# GldC nanobody: mutation-by-mutation design notes

The target is GldC, a bacterial gliding motility protein.

Target sequence: MTRKSEIKFVVELDEKKMPEKILWQADDAEFEGMKEAKTMMLALWDKDDSLTLGIDLWTKDMLVNEMNMHFYQMMLKLGETYRKSTSDNETAKMFDDFASEFADKVKLFEKK

Starting nanobody, numbered sequentially along the chain: EVQLVESGGGLVQAGGSLRLSCVASGITSKLYDNAWYRQPPGNERDWVATIDFAFTFYADSVKGRFTVSRDNAKNTLYLQMNSLEPEDTATYYCWDFLGRIWGQGTLVTVSS

Folding the sequences together gives this model.
């Protein structure tokens, strides 16, 4: 018997079709109802075409500082996913190194 | 600052079971992306299992024997280890991706 788990996204658009709210929920989540996010970056490896289909959204109230932190954390997560899925620690470390370079460039951890 | 404290390690005979716990303190949000790693004596730290949101992933060497779970009401990560083998002997560490922090480790020794 096949088990399934659903993840749902609802994107509310303004009159110009720009994302205003991003809501999500998932079966087996430890929360009820929908949670609100300011960004969603979805990447899917298409089985038939062997390519990545991406959907990248952010709401109007997403700040540059928040986007910088988001990209930093995503780069680190990409590195961990690569290491775990391929067992290639050396190549995975490249993501960590670049994330550090990015953080320095955008002054992510500097005090104002 | 988030701190992680592992417990539940000990000496067990091959074929036995242990349950490890990792309690997070100082956390301001839920645990989301957490993992167990292990470091066998004289060797590098190896990935064991991950719970990312509600989805679990396992290294091939532990599939079917280990189960990772999380109770966010208690800010606690668990590793249920069954059918233990001498090769499972290691110091086990919990990992929190968002905080980029390790626990201090708990030693598991599996005797033949």

Nobody has made or tested any of these nanobodies; structures and binding effects alike are computer predictions.

## 1. Tyr32→Trp + Phe53→Trp

Tyr32, in CDR1, only grazes the target's Lys35. Phe53, in CDR2, lies against the target's Trp24, Ala26, Ala29 and Phe31. This candidate gives both positions the larger, still aromatic tryptophan.

The pair is computed to be neutral, and the parent sequence stays as it is. Trp32 now reaches the target's Trp24, while Trp53 touches Ile7, Ala26 and Ala29 but leaves Trp24 and Phe31. One aromatic contact set is probably being traded for another of similar worth.

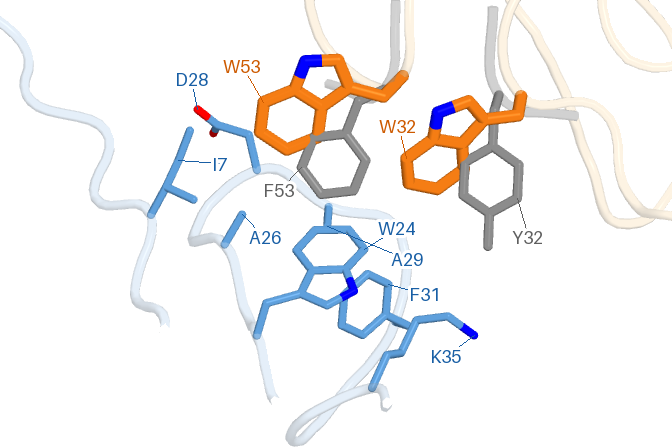
Tyr32→Trp and Phe53→Trp, with the old side chains in gray, the new ones in orange and the target's Ile7, Trp24, Ala26, Asp28, Ala29, Phe31 and Lys35 in blue. Throughout, dashed lines are the polar contacts of just the one model drawn; the text follows the consensus of the predictions, so the two can differ.

## 2. Asp33→Arg + Phe53→Pro + Phe97→Val

Asp33, in CDR1, forms a salt bridge with the target's Lys77. Phe53 covers Trp24, Ala26, Ala29 and Phe31, as before. Phe97, in CDR3, sits against the target's Leu76, Lys77 and Glu80.

Predicted affinity falls sharply, and the candidate is dropped. The model finds no reliable placement for it, so there are no new contacts to read. Arg33 would set a positive charge where a negative one met Lys77, a likely source of repulsion, but the three mutations cannot be separated here.

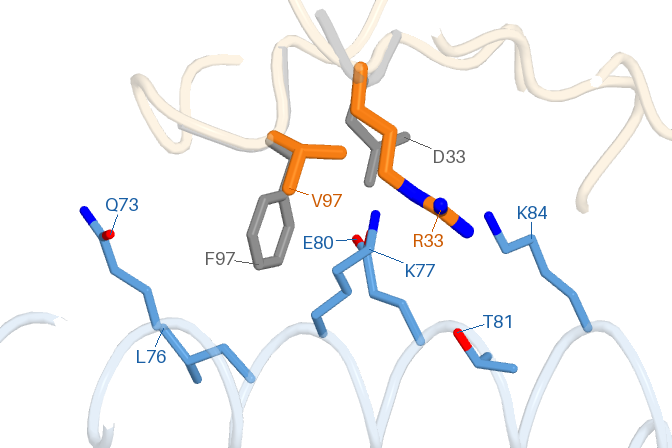
Asp33→Arg and Phe97→Val, laid onto the parent's pose, near the target's Gln73, Leu76, Lys77, Glu80, Thr81 and Lys84.

## 3. Ala54→Val + Leu98→Phe

Ala54, in CDR2, makes a small contact with the target's Asp28. Leu98, in CDR3, has no steady contact with the target. Both mutations enlarge a hydrophobic side chain.

The pair is computed to be favorable, and it becomes the new parent sequence. Val54 touches Ala26, Asp28 and Ala29, and Phe98 covers Gln73 and Lys77. Nearby, the backbone of Phe53 gains a hydrogen bond with the backbone of Glu30, and Phe55 reaches Ser5. The salt bridge from Asp52 to Lys77 is lost, as is Asn72's packing against Glu30. The added hydrophobic contact probably outweighs these losses, though the share due to each mutation is unknown.

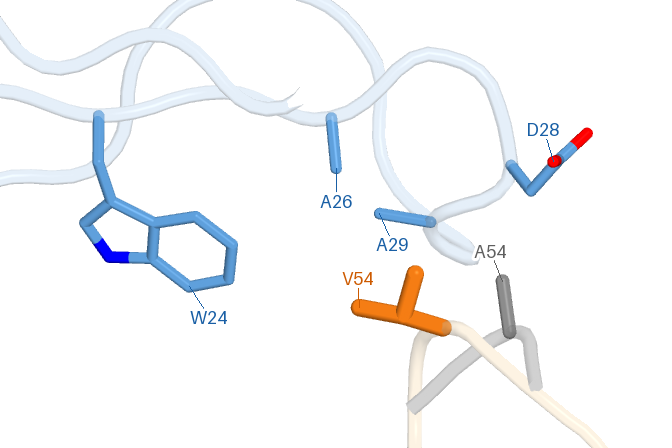
Ala54→Val beside the target's Trp24, Ala26, Asp28 and Ala29.

## 4. Leu31→Ala + Phe55→Gln + Phe97→Tyr

Leu31, in CDR1, brushes the target's Glu30. Phe55, in CDR2, rests on Ser5 and Ile7, and Phe97 still sits against Leu76, Lys77 and Glu80. The candidate trims the first, makes the second polar and adds a hydroxyl to the third.

It is computed to be strongly unfavorable, so the parent sequence is kept. No dependable placement emerges, and the new contacts are unknown. Replacing the aromatic Phe55 with polar glutamine beside Ile7 may contribute, but nothing isolates it.

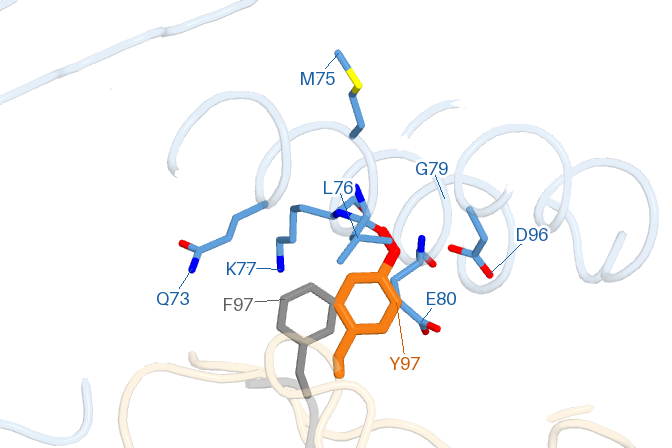
Phe97→Tyr near the target's Gln73, Met75, Leu76, Lys77, Gly79, Glu80 and Asp96.

## 5. Phe97→Ile

Here Phe97 is changed alone. Its aromatic ring, which spans the target's Leu76, Lys77 and Glu80, gives way to a smaller, branched hydrophobic side chain.

Predicted affinity is essentially unchanged, and the mutation is not carried forward. Ile97 keeps only the contact with Glu80. Elsewhere, Asp52 regains its salt bridge with Lys77, Trp95 hydrogen-bonds to Glu80, and Arg100 hydrogen-bonds to the target's Ser100. These polar gains may offset the lost hydrophobic contact.

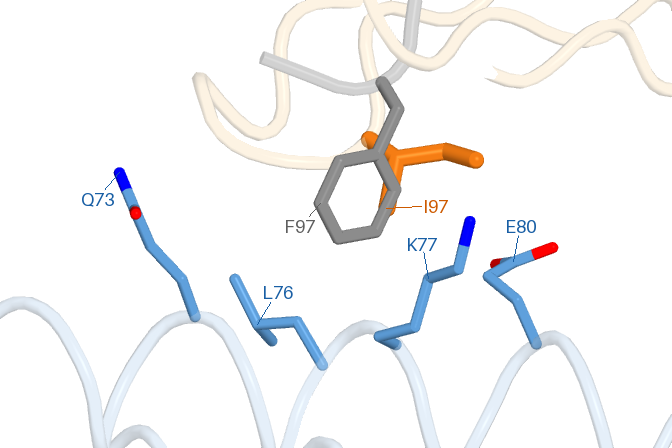
Phe97→Ile beside the target's Gln73, Leu76, Lys77 and Glu80.

## 6. Phe53→Pro

In the current parent sequence, Phe53 lies against the target's Trp24 and Phe31, and its backbone hydrogen-bonds with the backbone of Glu30. Proline removes the aromatic ring and restricts the backbone.

This single mutation is computed to be favorable and joins the parent sequence. Pro53 keeps the backbone hydrogen bond but loses the packing on Trp24 and Phe31. The contacts alone do not explain the gain; a stiffer loop is one possible reason.

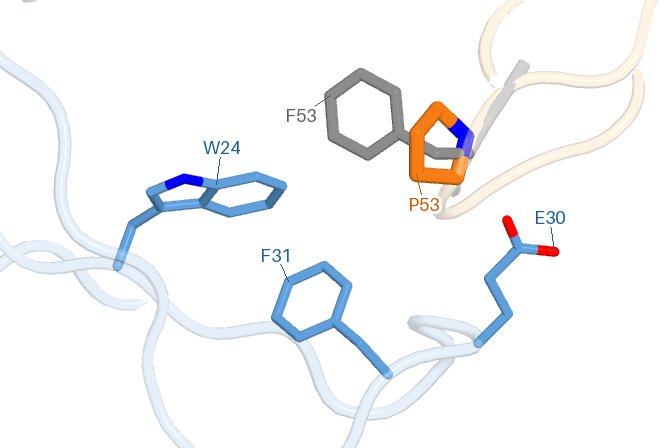
Phe53→Pro near the target's Trp24, Glu30 and Phe31.

## 7. Phe57→His

Phe57 lies at the far end of CDR2 and has no steady contact with the target. Histidine is smaller and more polar.

The mutation is computed to be neutral, and the parent sequence does not change. His57 makes no steady contact either, which fits a position outside the main interface.

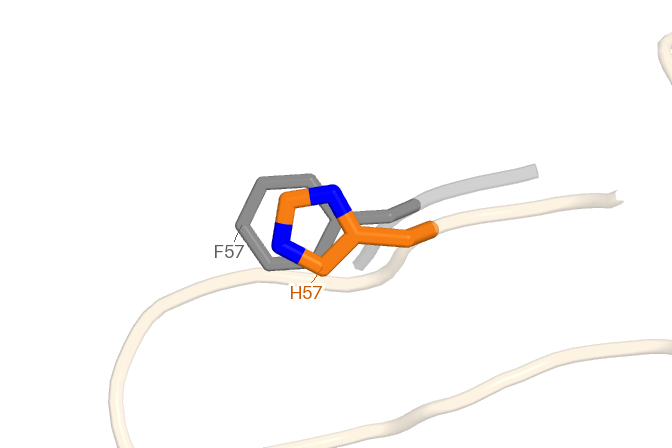
Phe57→His, with no target residue close enough to be drawn.

## 8. Asn34→Met + Phe57→His + Phe97→Leu

This candidate combines the previous mutation with two others. Asn34, in CDR1, has no steady contact with the target, nor does Phe57. Phe97 covers Leu76, Lys77 and Glu80.

Predicted affinity rises, and all three mutations enter the parent sequence. Leu97 holds the same three target residues as phenylalanine did, Met34 still touches nothing steadily, and His57 only skims Lys84. Phe55 loses its contact with Ser5. The contacts do not account for the improvement. Since Phe57→His alone is neutral in this same parent, the gain probably involves Met34, Leu97 or both.

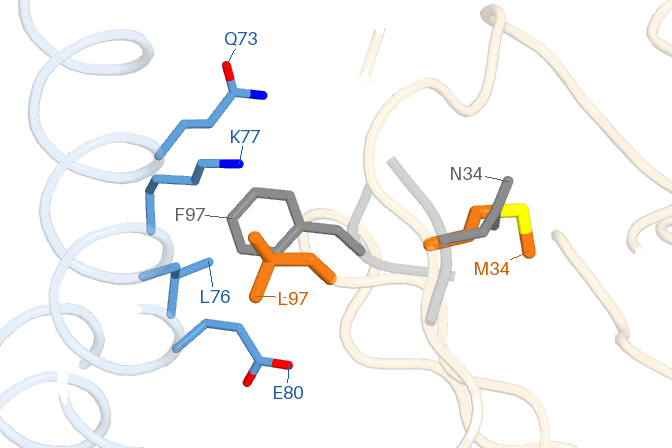
Asn34→Met and Phe97→Leu, with the target's Gln73, Leu76, Lys77 and Glu80.

## 9. Asp33→Ser + Asp52→Gly + Phe98→Met

Asp33 holds its salt bridge with the target's Lys77, and Asp52, in CDR2, comes lightly near Glu30 and Lys77. Phe98 covers Gln73 and Lys77. Two acids are removed, and an aromatic ring becomes a flexible chain.

The candidate is computed to be strongly unfavorable and is set aside. Ser33 and Gly52 make no steady contact, and Met98 keeps only Gln73. Pro53 loses its backbone hydrogen bond with Glu30, and Val54 its contact with Ala29, while Phe55 regains Ser5. Losing negative charge near Lys77 is a likely factor, though the mutations are not separated.

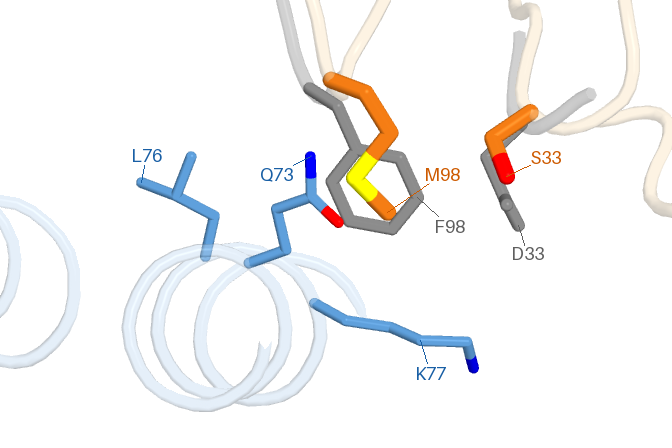
Asp33→Ser and Phe98→Met near the target's Gln73, Leu76 and Lys77.

## 10. Tyr32→Ile + Phe98→Trp

Tyr32 has a slight contact with the target's Lys35, while Phe98 rests on Gln73 and Lys77. The first mutation removes an aromatic ring; the second enlarges one.

Predicted affinity drops a long way, and the parent sequence stands. Ile32 loses the faint contact with Lys35, yet Trp98 still covers Gln73 and Lys77, and Phe55 gains Ser5. These contacts do not explain so large a fall.

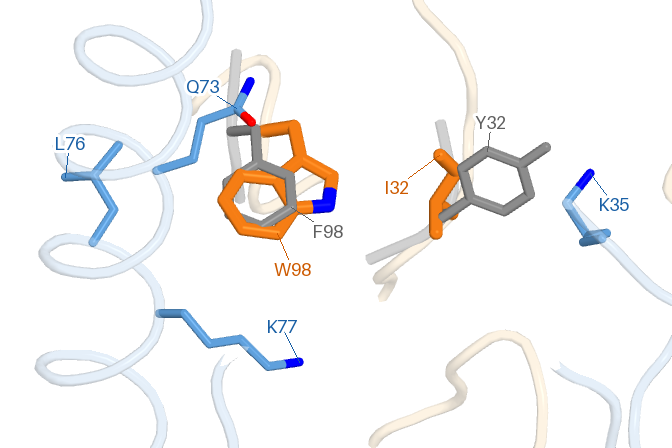
Tyr32→Ile and Phe98→Trp, with the target's Lys35, Gln73, Leu76 and Lys77.

## 11. Tyr32→Lys + Ala35→Glu + Val54→Thr

Tyr32 grazes the target's Lys35, and the binder's Ala35, in CDR1, lightly meets Glu80. Val54 is surrounded by Trp24, Ala26, Asp28 and Ala29.

Together the mutations are computed to be strongly unfavorable, and none is kept. Lys32 has no steady contact. Glu35 forms a salt bridge with Lys84 but also brings its negative charge close to Glu80. Thr54 keeps only Asp28, while Thr50 gains a hydrogen bond to Lys84. Repulsion between Glu35 and Glu80 may contribute, but the effect cannot be assigned to one mutation.

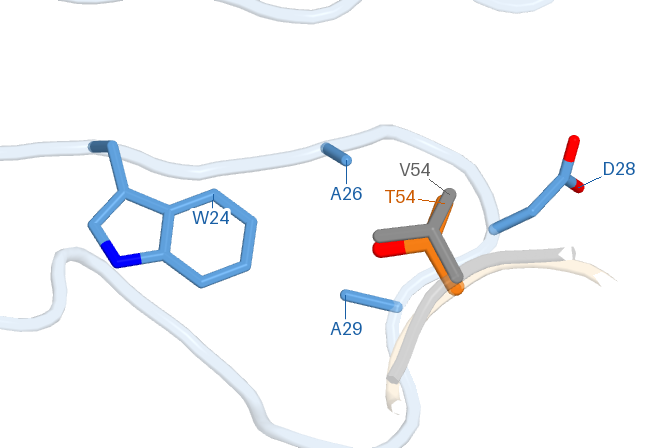
Val54→Thr beside the target's Trp24, Ala26, Asp28 and Ala29.

## 12. Val54→Tyr + Phe55→Trp + Phe98→Tyr

Val54 touches Trp24, Ala26, Asp28 and Ala29; Phe55 rests on Ile7; Phe98 covers Gln73 and Lys77. All three positions receive a large aromatic side chain carrying a polar group.

The set is computed to be unfavorable, and the parent sequence remains. Tyr54 hydrogen-bonds to Ser5 and meets Ile7, Ala26 and Asp28, but leaves Trp24 and Ala29. Trp55 moves from Ile7 to Asp28, and Tyr98 keeps only Gln73. Asp52 regains its salt bridge with Lys77. The added bulk probably disturbs a contact surface that suited the smaller side chains, though which mutation matters most is unclear.

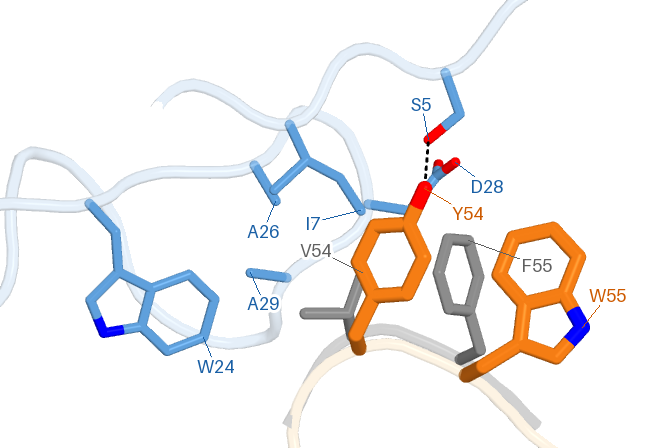
Val54→Tyr and Phe55→Trp near the target's Ser5, Ile7, Trp24, Ala26, Asp28 and Ala29.

## 13. Pro53→Leu + Arg100→Asn

Pro53 contributes its backbone hydrogen bond with Glu30. Arg100, in CDR3, lies along the target's Leu76.

Predicted affinity falls sharply, and neither mutation is retained. Leu53 keeps the backbone bond and adds contact with Trp24, Phe31 and Lys35. Asn100, however, touches nothing steadily, and Leu97 loses Glu80 even as Trp95 gains it. The shorter Asn100 probably cannot replace arginine's contact with Leu76, but the pair leaves the cause open.

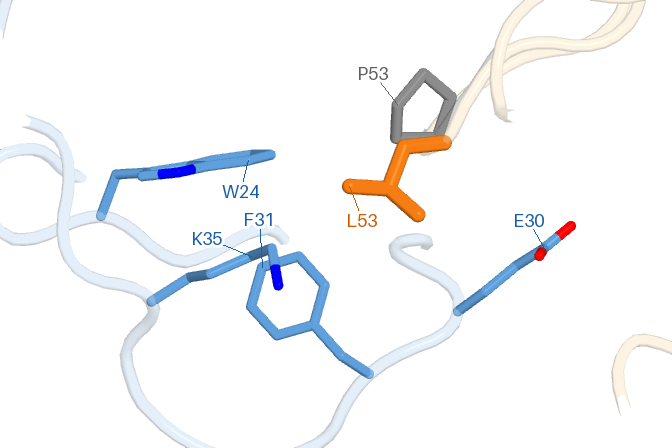
Pro53→Leu with the target's Trp24, Glu30, Phe31 and Lys35.

## 14. Leu97→His

Leu97 sits against Leu76, Lys77 and Glu80 of the target. Histidine replaces its purely hydrophobic side chain with a polar ring.

On its own, the mutation is computed to be unfavorable, and Leu97 stays. His97 forms a side-chain hydrogen bond to the backbone of Leu76 and still touches Leu76 and Glu80, but loses Lys77. The new hydrogen bond probably does not repay the lost hydrophobic character.

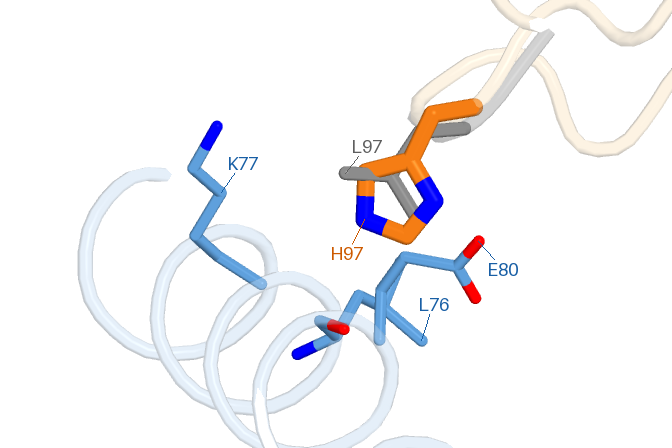
Leu97→His beside the target's Leu76, Lys77 and Glu80.

## 15. Tyr32→Arg + Asp33→Gly + Thr50→Val

Tyr32 has its faint contact with Lys35, and Asp33 its salt bridge with Lys77. Thr50, in CDR2, lightly touches Glu80 and Lys84.

The combination is computed to be strongly unfavorable and goes no further. The model cannot place it with confidence, so its contacts are unknown. Gly33 has no charge to offer Lys77, a plausible part of the loss.

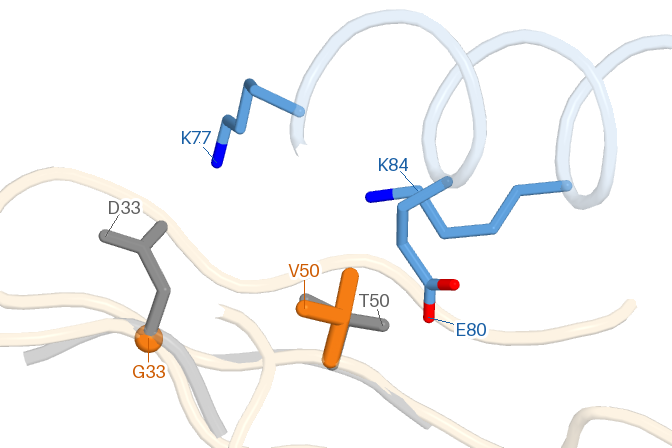
Asp33→Gly and Thr50→Val, laid onto the parent's pose, near the target's Lys77, Glu80 and Lys84.

## 16. Val54→Lys

Val54 nestles among Trp24, Ala26, Asp28 and Ala29. This candidate puts a long, positively charged side chain there, with no other mutation.

Predicted affinity falls by a large margin, and Val54 is kept. Lys54 hydrogen-bonds to Ser5 and to the backbone of Asp27, and touches Ala26 and Asp27, but it abandons Trp24, Asp28 and Ala29. A charged chain is probably a poor substitute for a compact hydrophobic one here, even with new hydrogen bonds.

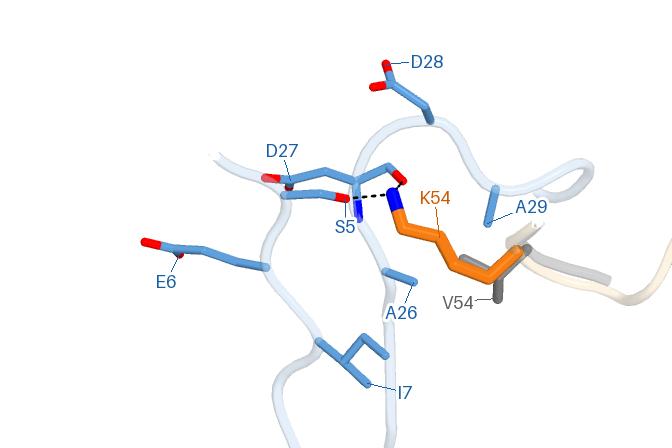
Val54→Lys near the target's Ser5, Glu6, Ile7, Ala26, Asp27, Asp28 and Ala29.

## 17. Pro53→Arg + Arg100→Phe

Pro53 holds the backbone hydrogen bond with Glu30, and Arg100 rests on Leu76. One position gains a positive charge while the other loses it.

The pair is computed to be strongly unfavorable, leaving the parent sequence intact. With no trustworthy placement, neither the new contacts nor the cause can be identified.

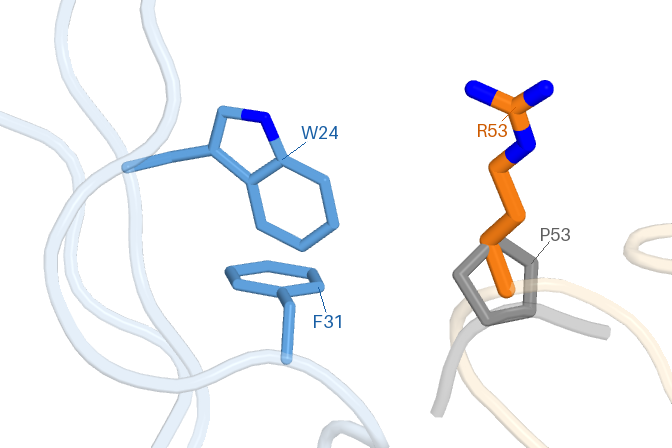
Pro53→Arg, laid onto the parent's pose, near the target's Trp24 and Phe31.

## 18. Val54→Pro + Phe55→Tyr + Phe98→Trp

Val54 contacts Trp24, Ala26, Asp28 and Ala29, Phe55 meets Ile7, and Phe98 covers Gln73 and Lys77. The candidate puts proline in the middle of CDR2 and alters two aromatic residues.

Predicted affinity again falls far, and nothing is carried forward. The modelled placement is too uncertain to show new contacts. Proline's restricted backbone may not suit position 54, but the other mutations could matter as much.

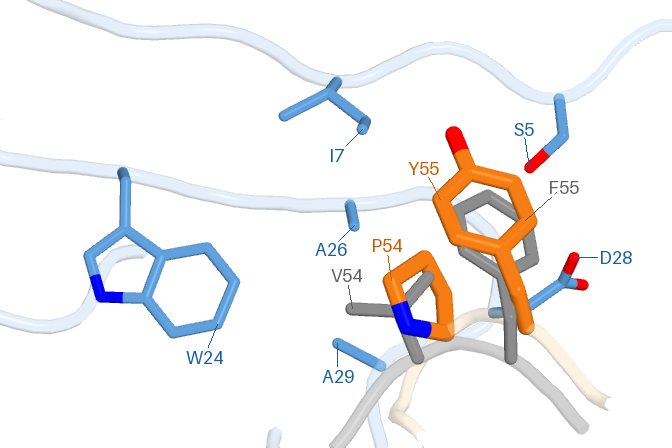
Val54→Pro and Phe55→Tyr with the target's Ser5, Ile7, Trp24, Ala26, Asp28 and Ala29.

## 19. Asp52→Ser + Pro53→Lys + Phe98→Val

Asp52 comes lightly near Glu30 and Lys77, Pro53 keeps its backbone hydrogen bond with Glu30, and Phe98 lies over Gln73 and Lys77.

This candidate is computed to be strongly unfavorable and is not adopted. Its placement is unreliable, so the new contacts remain unknown. Valine's smaller surface may cover Gln73 and Lys77 less well than phenylalanine, but that effect is not isolated.

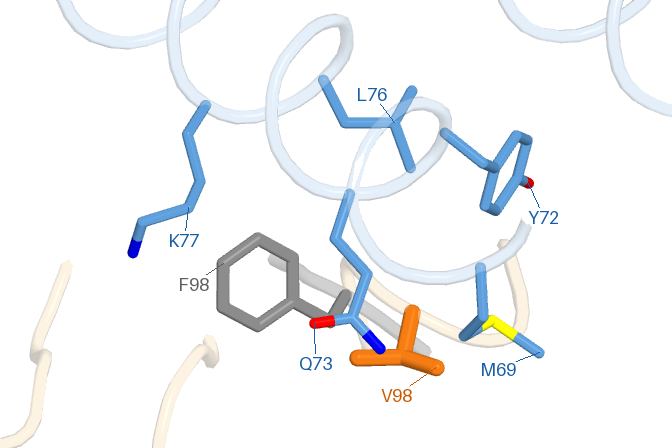
Phe98→Val near the target's Met69, Tyr72, Gln73, Leu76 and Lys77.

## The resulting design

The best sequence is the parent established by candidate 8. It carries Asn34→Met, Phe53→Pro, Ala54→Val, Phe57→His, Phe97→Leu and Leu98→Phe, and its predicted affinity is far above that of the starting nanobody. Confidence in its modelled interface is moderate.

Final sequence: EVQLVESGGGLVQAGGSLRLSCVASGITSKLYDMAWYRQPPGNERDWVATIDPVFTHYADSVKGRFTVSRDNAKNTLYLQMNSLEPEDTATYYCWDLFGRIWGQGTLVTVSS

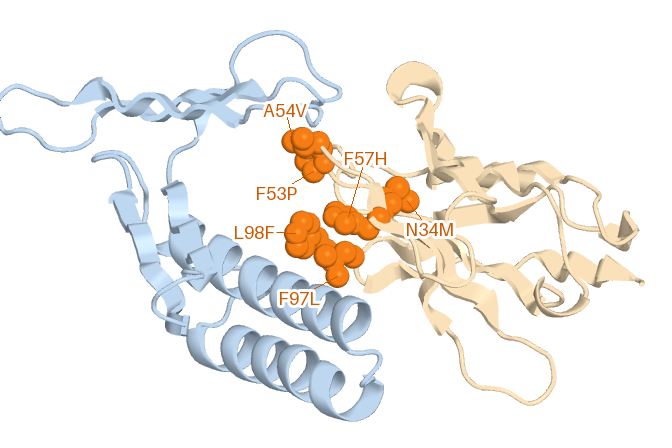
The whole final complex, with the target in pale blue, the binder in pale orange and the side chains that differ from the start as orange spheres.

## What this target wants from a binder

The predictions favor a negative charge at position 33, facing the target's Lys77. Arginine, serine and glycine there all appear in strongly unfavorable candidates, though never alone.

In CDR2, they favor proline at 53, which preserves the backbone hydrogen bond with Glu30, and a compact hydrophobic side chain at 54, against Trp24, Ala26 and Ala29. Lysine at 54 is the clearest thing to avoid, since it was tried alone. Phenylalanine at 55 suits Ile7; glutamine, tryptophan and tyrosine appear only in unfavorable combinations.

In CDR3, leucine at 97 fits Leu76, Lys77 and Glu80, and histidine alone is unfavorable. Phenylalanine at 98 covers Gln73 and Lys77, and every replacement tried sits in an unfavorable combination. Arginine at 100 is best left on Leu76, with the same doubt.

Framework residues also contribute in the final model: Tyr37 meets Glu80 and Arg83, Trp47 lies on Lys84, and Arg70 and Asn72 hold Glu30. None of them was varied, so their importance is untested even in prediction.

More broadly, new hydrogen bonds do not guarantee a better prediction: His97 and Lys54 both gain them and still fall behind.